# Fitting a nanobody to a helical site on a bacterial nucleotidyl transferase domain

A helix that mixes small nonpolar side chains with charged ones poses a chemical problem: a binder must cover the nonpolar surface without stripping water from charges it cannot pair. The target here, a bacterial polymerase nucleotidyl transferase domain-containing protein, presented such a site, with alanines and leucines set among glutamates and arginines.

Target sequence: MLTPEERTSLDLIRAELEALLAPRRPRLILFGSKARNEETPDSDTDVAIIVPGLDRTLRQKIIEIIVRIEVERVTPLSTLILDAEEFERLKRRERRLALDIEREGIPL

Starting nanobody (VHH) sequence: QLQLVETGGGLVKPGGSLRLSCVVSGFTLEYYAIAWVRQAPGKELEWVSSIGSYLGSAYYEDSVKGRFTISTDNAKNTLYLQMSSLKPEDTAVYYCARFDLSSNEWSYWGQGTQVTVSS

Co-folded model of the target and the binder:
């Protein structure tokens, strides 16, 4: 389960990324143990961020946004940033991580 | 319940300036991407500028960079667009808009405010 602090940070991150990517949209997906309701107190908060047209420059801007919010709100996250087309390729090739995100992920 | 109200439009000569305001109610600016979009007569809706109001990060369509400045005042739940060096091509109805996650479209709009740039 996400804490209220984590949910707020993820809502802020989503809004900042939406502004950066407009008119395109990111997909933010909670995955891992917290998505499966199997978390322990030490569990990471794993979030996949699927981005249309991801390149190196855009990735750096996204990381900067995430880090600024994590630090300001003291809400560490474990983020995985993927290009939307590459995510589809990984799913078609049945890569475990991509399938776990698709099957067990909770859209944010 | 959700309401966006644009003001500040008008008739201005080329090279002039205007400041548009968008007062929102029913939601908090920080948690949503909010943008200025415009529609010229007979044309499709065009994204102009967007801002992440929590961090203050501003983004602009290429043709308005250096001429337009987007900003927010979160305490007043208000979005601004400062327009300068206006050109006839900027003539349009300007809307502030919120993006709808479920439809992948900018769904919540105000009534719009007319900007006319003419000699």
């Amino acid at each position: 389960m996400l804490t209220p602090e984590e949910r707020t940070s993820l809502d802020l991150i989503r809004a900042e990324l939406e502004a950066l990517l407009a008119p395109r949209r990111p997909r933010l997906i909670l995955f891992g143990s917290k998505a499966r309701n199997e978390e322990t107190p030490d569990s990471d908060t794993d979030v996949a961020i699927i981005v249309p047209g991801l390149d190196r420059t855009l990735r750096q801007k996204i990381i900067e946004i995430i880090v600024r919010i994590e630090v300001e709100r003291v809400t560490p996250l474990s983020t995985l940033i993927l290009d939307a087309e590459e995510f589809e390729r990984l799913k078609r090739r049945e890569r475990r991580l991509a399938l776990d995100i698709e099957r067990e992920g909770i859209p944010l | 319940q959700l309401q966006l109200v644009e003001t500040g439009g008008g008739l201005v000569k080329p090279g002039g300036s205007l400041r548009l305001s968008c007062v929102v109610s029913g939601f908090t600016l920080e948690y949503y991407a909010i943008a200025w979009v415009r529609q010229a007569p007979g044309k499709e809706l065009e994204w102009v500028s967007s801002i992440g109001s929590y961090l203050g990060s501003a983004y602009y369509e290429d043709s308005v960079k250096g001429r337009f400045t987007i900003s927010t005042d979160n305490a007043k739940n208000t979005l601004y667009l400062q327009m300068s060096s206006l050109k006839p091509e900027d003539t349009a109805v300007y809307y502030c808009a919120r993006f709808d996650l479920s439809s992948n479209e900018w769904s919540y709009w105000g009534q719009g405010t007319q900007v006319t740039v003419s000699s």

All structures and outcomes below were computed rather than measured, and real binding may differ. Numbering runs sequentially along each chain, not by an antibody scheme. Each design was built on and compared with the best one so far, called the parent.

## Design 1: A33Y, Y54W and L101I

In the starting binder, Ala33 of CDR1 rested on target Glu18 and Ala19. Tyr54 of CDR2 lay against target Leu12 and Ile69 and hydrogen-bonded to target Glu16 and Glu72, while Leu101 of CDR3 touched target Arg14, Glu18 and Arg25.

Replacing all three was predicted to be strongly deleterious. No reliable pose emerged, so crowding by a ring at position 33 is only one possible cause.

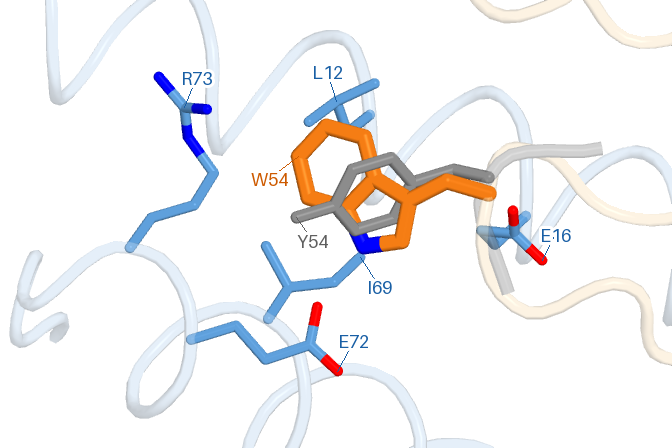
Y54W, with the old side chain gray, the new one orange, and target residues including Leu12, Glu16, Ile69 and Glu72 blue. Each close-up shows one of several predicted models, with close polar atoms joined by dashes; the text counts only contacts that most of the models share.

## Design 2: A33W and Y54H

Tryptophan replaced the binder's Ala33 beside target Glu18 and Ala19, and histidine replaced Tyr54, the partner of target Glu72. Predicted affinity was far lower, and the binder could not be placed with confidence. An indole may not fit where a methyl group sat, and histidine may fall short of the glutamate.

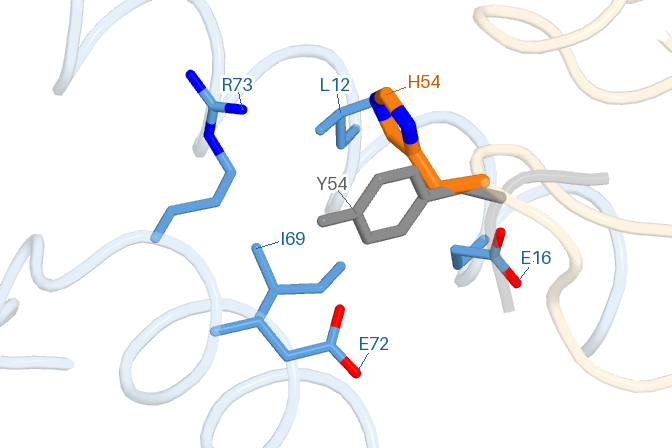
Y54H among target Leu12, Glu16, Ile69 and Glu72.

## Design 3: L29S, G52S and N104G

The binder's Leu29 had no stable contact, Gly52 grazed target Glu16 and Ala19, and Asn104 just reached target Arg25. These changes were predicted to be beneficial, and the design became the parent.

Ser52 now rested against target Glu16 and hydrogen-bonded to it. A small hydroxyl suits a carboxylate, making this the likeliest contributor, though it was never tested alone. There were apparent costs: Tyr54 and Leu55 lost some contacts, and binder Arg98 and Asp100 came near like charges, target Arg14 and Glu18 respectively.

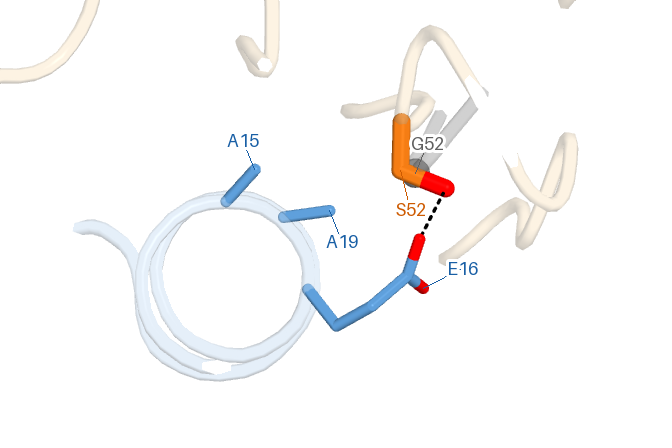
G52S beside target Ala15, Glu16 and Ala19.

## Design 4: Y31L, L101V and W106V

In the new parent, Tyr31 covered target Thr8, Asp11 and Leu12, and Trp106 leaned on target Ala22. Leu101 met target Leu17, Glu18 and Pro26, with a backbone hydrogen bond to the glutamate.

Shrinking all three lowered predicted affinity sharply. Leu31 kept only target Leu12, and neither valine held a contact. Although Tyr54 recovered its earlier contacts, the shorter side chains probably left too much surface uncovered.

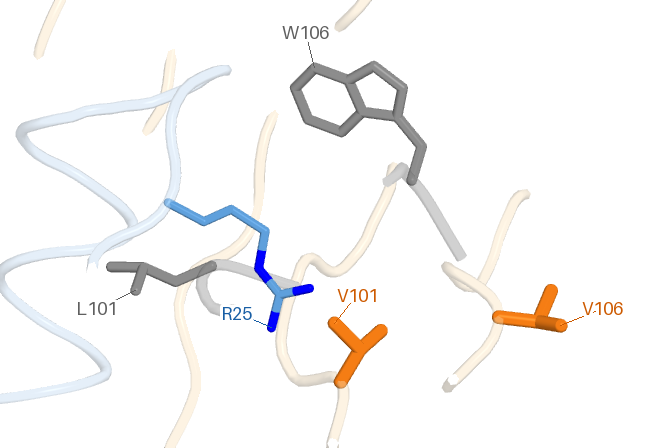
L101V and W106V with target Arg25.

## Design 5: A33F, I51E and W106Y

The parent's Ala33 sat against target Glu18 and Ala19, Ile51 brushed target Ala19, and Trp106 touched target Ala22. This combination was predicted to be highly deleterious and gave no trustworthy complex. Bulk at position 33 was again suspect, but position 51 usually points into a nanobody's core, where a charge could disturb the fold.

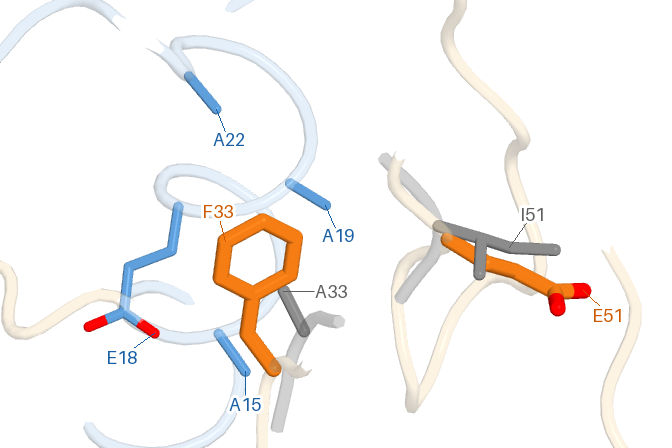
A33F and I51E near target Ala15, Glu18, Ala19 and Ala22.

## Design 6: E30K and A58T

Neither Glu30 in CDR1 nor Ala58 in CDR2 consistently touched the target. The pair of changes was predicted to be neutral, and the parent was kept. Lys30 and Thr58 also stayed clear of the target, which probably explains why even a charge reversal mattered so little.

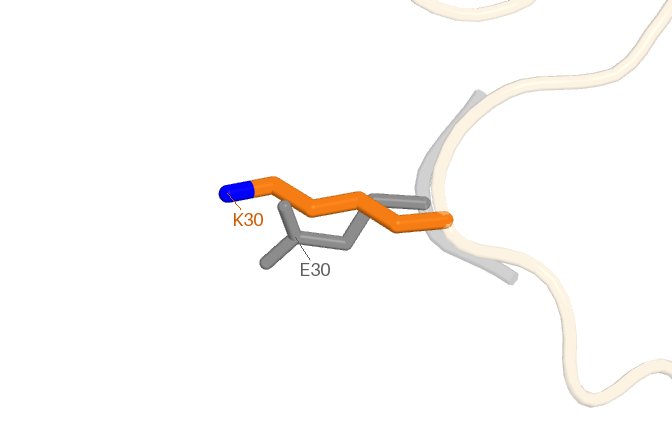
E30K, with no target residue near enough to draw.

## Design 7: Y31L, S102Y and S103T

The binder's Tyr31 spanned target Thr8, Asp11 and Leu12, Ser102 skimmed target Leu108, and Ser103 had no regular partner. Predicted affinity was lower with these changes.

Tyr102 reached target Pro107 and Thr103 grazed target Arg25, but Leu31 again retained only target Leu12. The added contacts may have failed to make up for losing the broad ring at position 31.

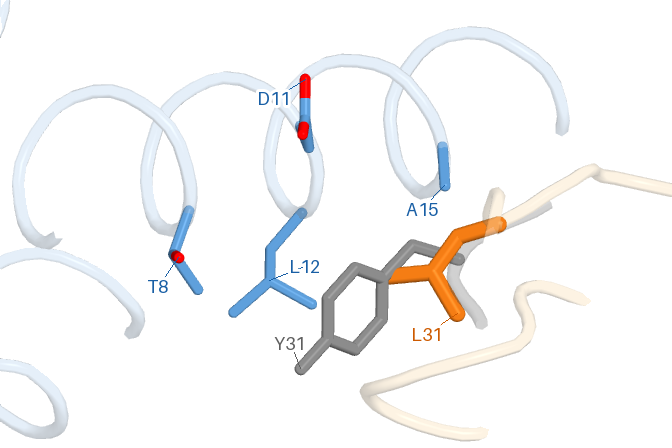
Y31L facing target Thr8, Asp11, Leu12 and Ala15.

## Design 8: Y31R, S50L and L101N

Arginine replaced the binder's Tyr31 over target Thr8, Asp11 and Leu12, and leucine replaced Ser50 against target Ala19. Asparagine took the place of Leu101 beside target Leu17, Glu18 and Pro26.

A large drop in predicted affinity followed, with no dependable pose to explain it. Two packing residues had become more polar and a small one had grown, and any of these could have hurt.

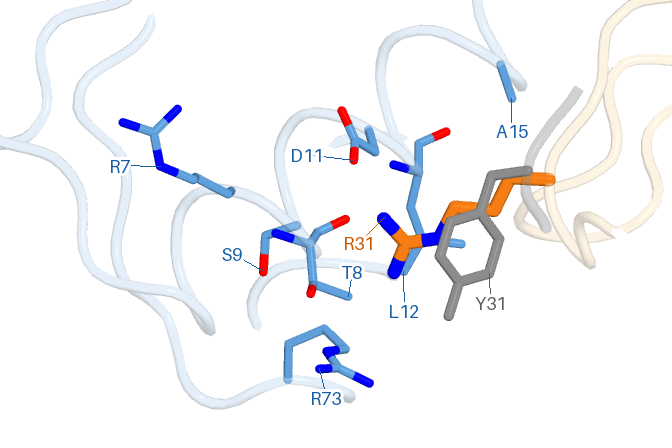
Y31R with nearby target residues, including Thr8, Asp11 and Leu12.

## Design 9: S50I and W106L

The binder's Ser50 and Trp106 touched target Ala19 and Ala22, respectively. Exchanging them for isoleucine and leucine was predicted to be severely deleterious, and the binding geometry became uncertain. As in design 8, a larger residue at position 50 may have held the helix away, although the loss of tryptophan could also account for the result.

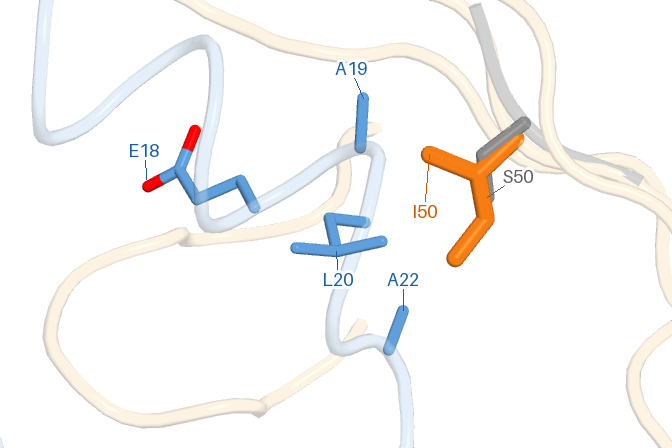
S50I beside target Glu18, Ala19, Leu20 and Ala22.

## Design 10: S52H and F99H

Histidines replaced the binder's Ser52, hydrogen-bonded to target Glu16, and Phe99, which lay on target Ala22. Predicted affinity fell steeply, and no convincing pose was found. An imidazole may be too large for the serine's space, or too polar to stand in for phenylalanine.

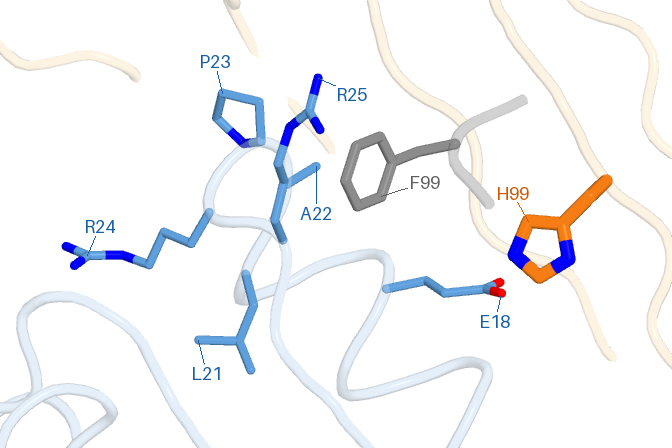
F99H near target Glu18 and the stretch from Leu21 to Arg25.

## Design 11: A33P and D100R

The parent's Ala33 contacted target Glu18 and Ala19, and its Asp100 sat near the negative charge of that same glutamate. The two changes were predicted to be strongly deleterious, leaving the complex poorly defined. Arginine could in principle have paired with the glutamate, but proline lacks a backbone NH and may have distorted the strand at position 33. Their effects could not be separated.

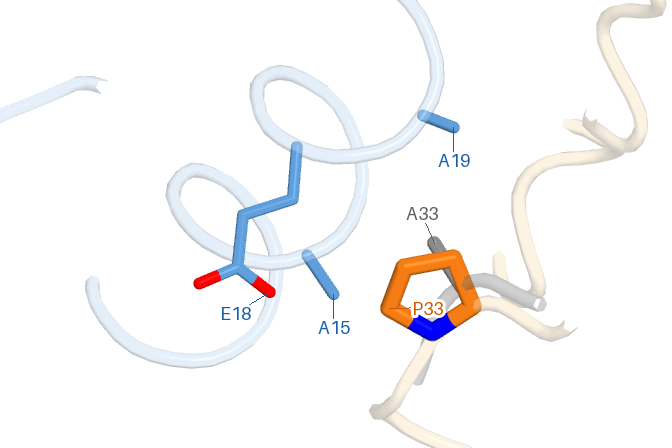
A33P opposite target Ala15, Glu18 and Ala19.

## Design 12: G56K and R98Q

The binder's Gly56 made no lasting contact, while Arg98 lay close to another positive side chain, target Arg14. Predicted affinity was higher, and both changes were carried forward into a new parent.

Neither Lys56 nor Gln98 engaged the target steadily, so the benefit was probably indirect, perhaps relief of repulsion. Binder Asp100 also no longer sat near target Glu18. Tyr54 regained its backbone hydrogen bond to target Glu16 and settled against target Ile69 and Glu72, while Tyr31 lost target Asp11 and Phe99 left target Ala22.

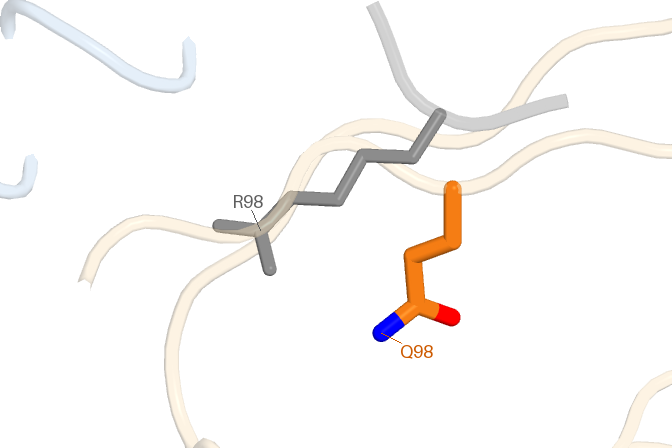
R98Q, with no target residue within drawing distance.

## Design 13: L101Y and S102D

In this parent, Leu101 rested on target Asp11 and Arg14, and Ser102 had no stable partner. The design had lower predicted affinity.

Tyr101 kept both contacts and added a hydrogen bond to the backbone of target Asp11, while Asp102 remained unengaged. The contacts do not explain the decline, and they show that an extra hydrogen bond need not improve a design.

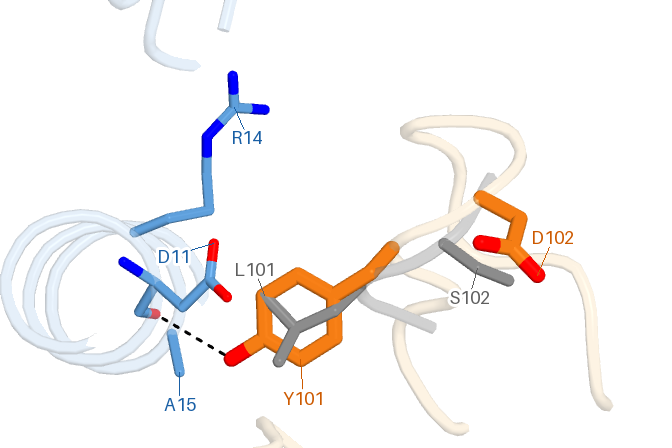
L101Y and S102D with target Asp11, Arg14 and Ala15.

## Design 14: Y31D and Q98R

Aspartate replaced the binder's Tyr31, which lay on target Thr8 and Leu12, and the noncontacting Gln98 reverted to arginine. Together they were predicted to be deleterious.

Asp31 still touched target Leu12 but brought a negative charge close to target Asp11, suggesting repulsion as well as reduced packing. Arg98 showed no persistent contact this time, so its share was unclear.

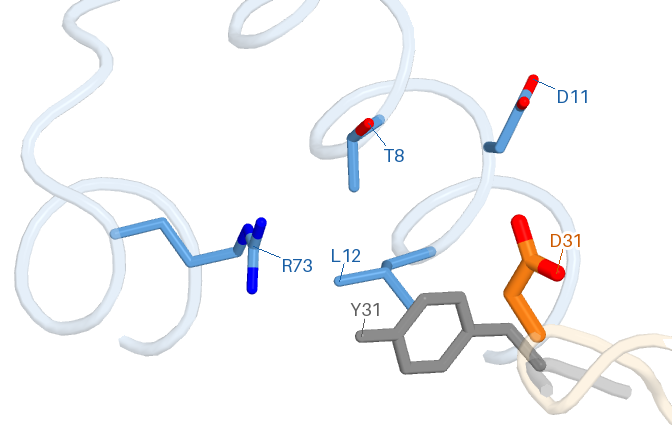
Y31D among target Thr8, Asp11, Leu12 and Arg73.

## Design 15: E30K and K56N

The binder's Glu30 and Lys56 both lacked steady partners on the target. Predicted affinity was essentially unchanged, so the parent stayed. Lys30 remained out of contact, Asn56 only brushed target Glu16, and Tyr54 lost its packing against target Glu72. Lysine itself was therefore probably not essential to the gain in design 12.

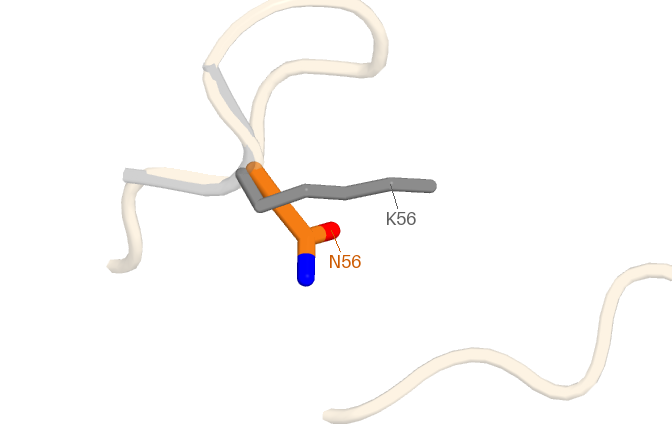
K56N, with no target residue close enough to show.

## Design 16: Y31M, L55I and F99L

The parent's Tyr31 touched target Thr8 and Leu12, and Phe99 lay on target Arg14 and Glu18. Leu55 sat among target Glu16, Ile65 and Arg68, its backbone hydrogen-bonded to the glutamate. Changing all three reduced predicted affinity.

Ile55 preserved the leucine's contacts, but Met31 held none, and Leu99 now met target Ala15 and Glu18. Leu101 lost its packing, and Trp106 its hydrogen bond to target Glu18. The two missing rings seem the likelier cause.

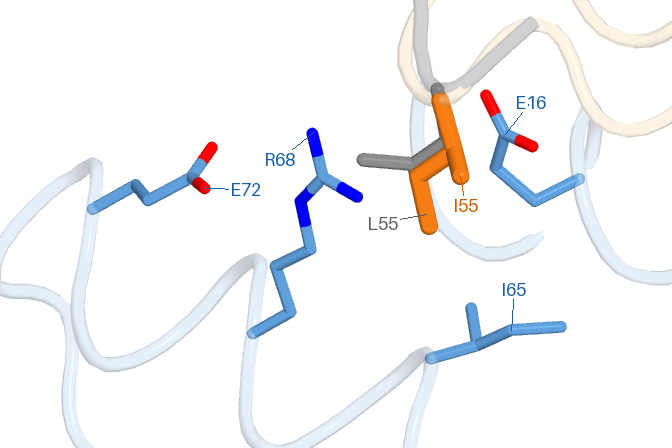
L55I beside target Glu16, Ile65, Arg68 and Glu72.

## The resulting nanobody

Design 12 was the best overall, with far higher predicted affinity than the start and a confidently modelled interface. It carried L29S, G52S, G56K, R98Q and N104G.

Final sequence: QLQLVETGGGLVKPGGSLRLSCVVSGFTSEYYAIAWVRQAPGKELEWVSSISSYLKSAYYEDSVKGRFTISTDNAKNTLYLQMSSLKPEDTAVYYCAQFDLSSGEWSYWGQGTQVTVSS

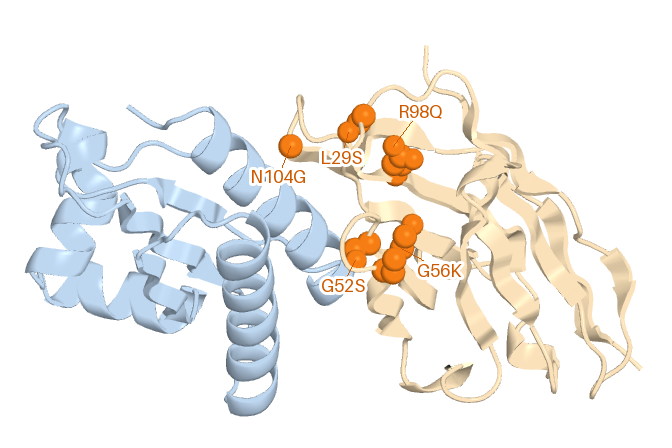
The whole final complex, with the target pale blue, the binder pale orange, and side chains that differ from the start as orange spheres.

## What this target wants from a binder

The predictions favored small binder residues against the helix bearing target Glu16 and Ala19. Ala33 supplied close packing, Ser50 hydrogen-bonded to the backbone of target Ala19, and Ser52 to target Glu16.

Around this center, they favored large aromatic or nonpolar side chains. Tyr31 covered target Thr8 and Leu12, while Tyr54 and Leu55 held target Glu16 through their backbones and reached the helix bearing target Ile65 and Glu72. Tyr59 and framework Trp47 extended the packing toward target Pro23. In CDR3, Phe99, Leu101 and Trp106 together covered target Asp11, Arg14, Glu18 and Arg25. That last arginine also formed a salt bridge with binder Glu105 and a hydrogen bond with the binder's Gly104 backbone.

Because changes came in groups, rules for single positions remain inferences. On that footing, the predictions favored neutral glutamine over arginine at binder position 98 and tolerated variation at 30, 56 and 58. They argued against bulk at 33, 50 or 52, proline at 33, an acid facing target Asp11, and giving up Leu101 or the large rings at 31, 99 and 106.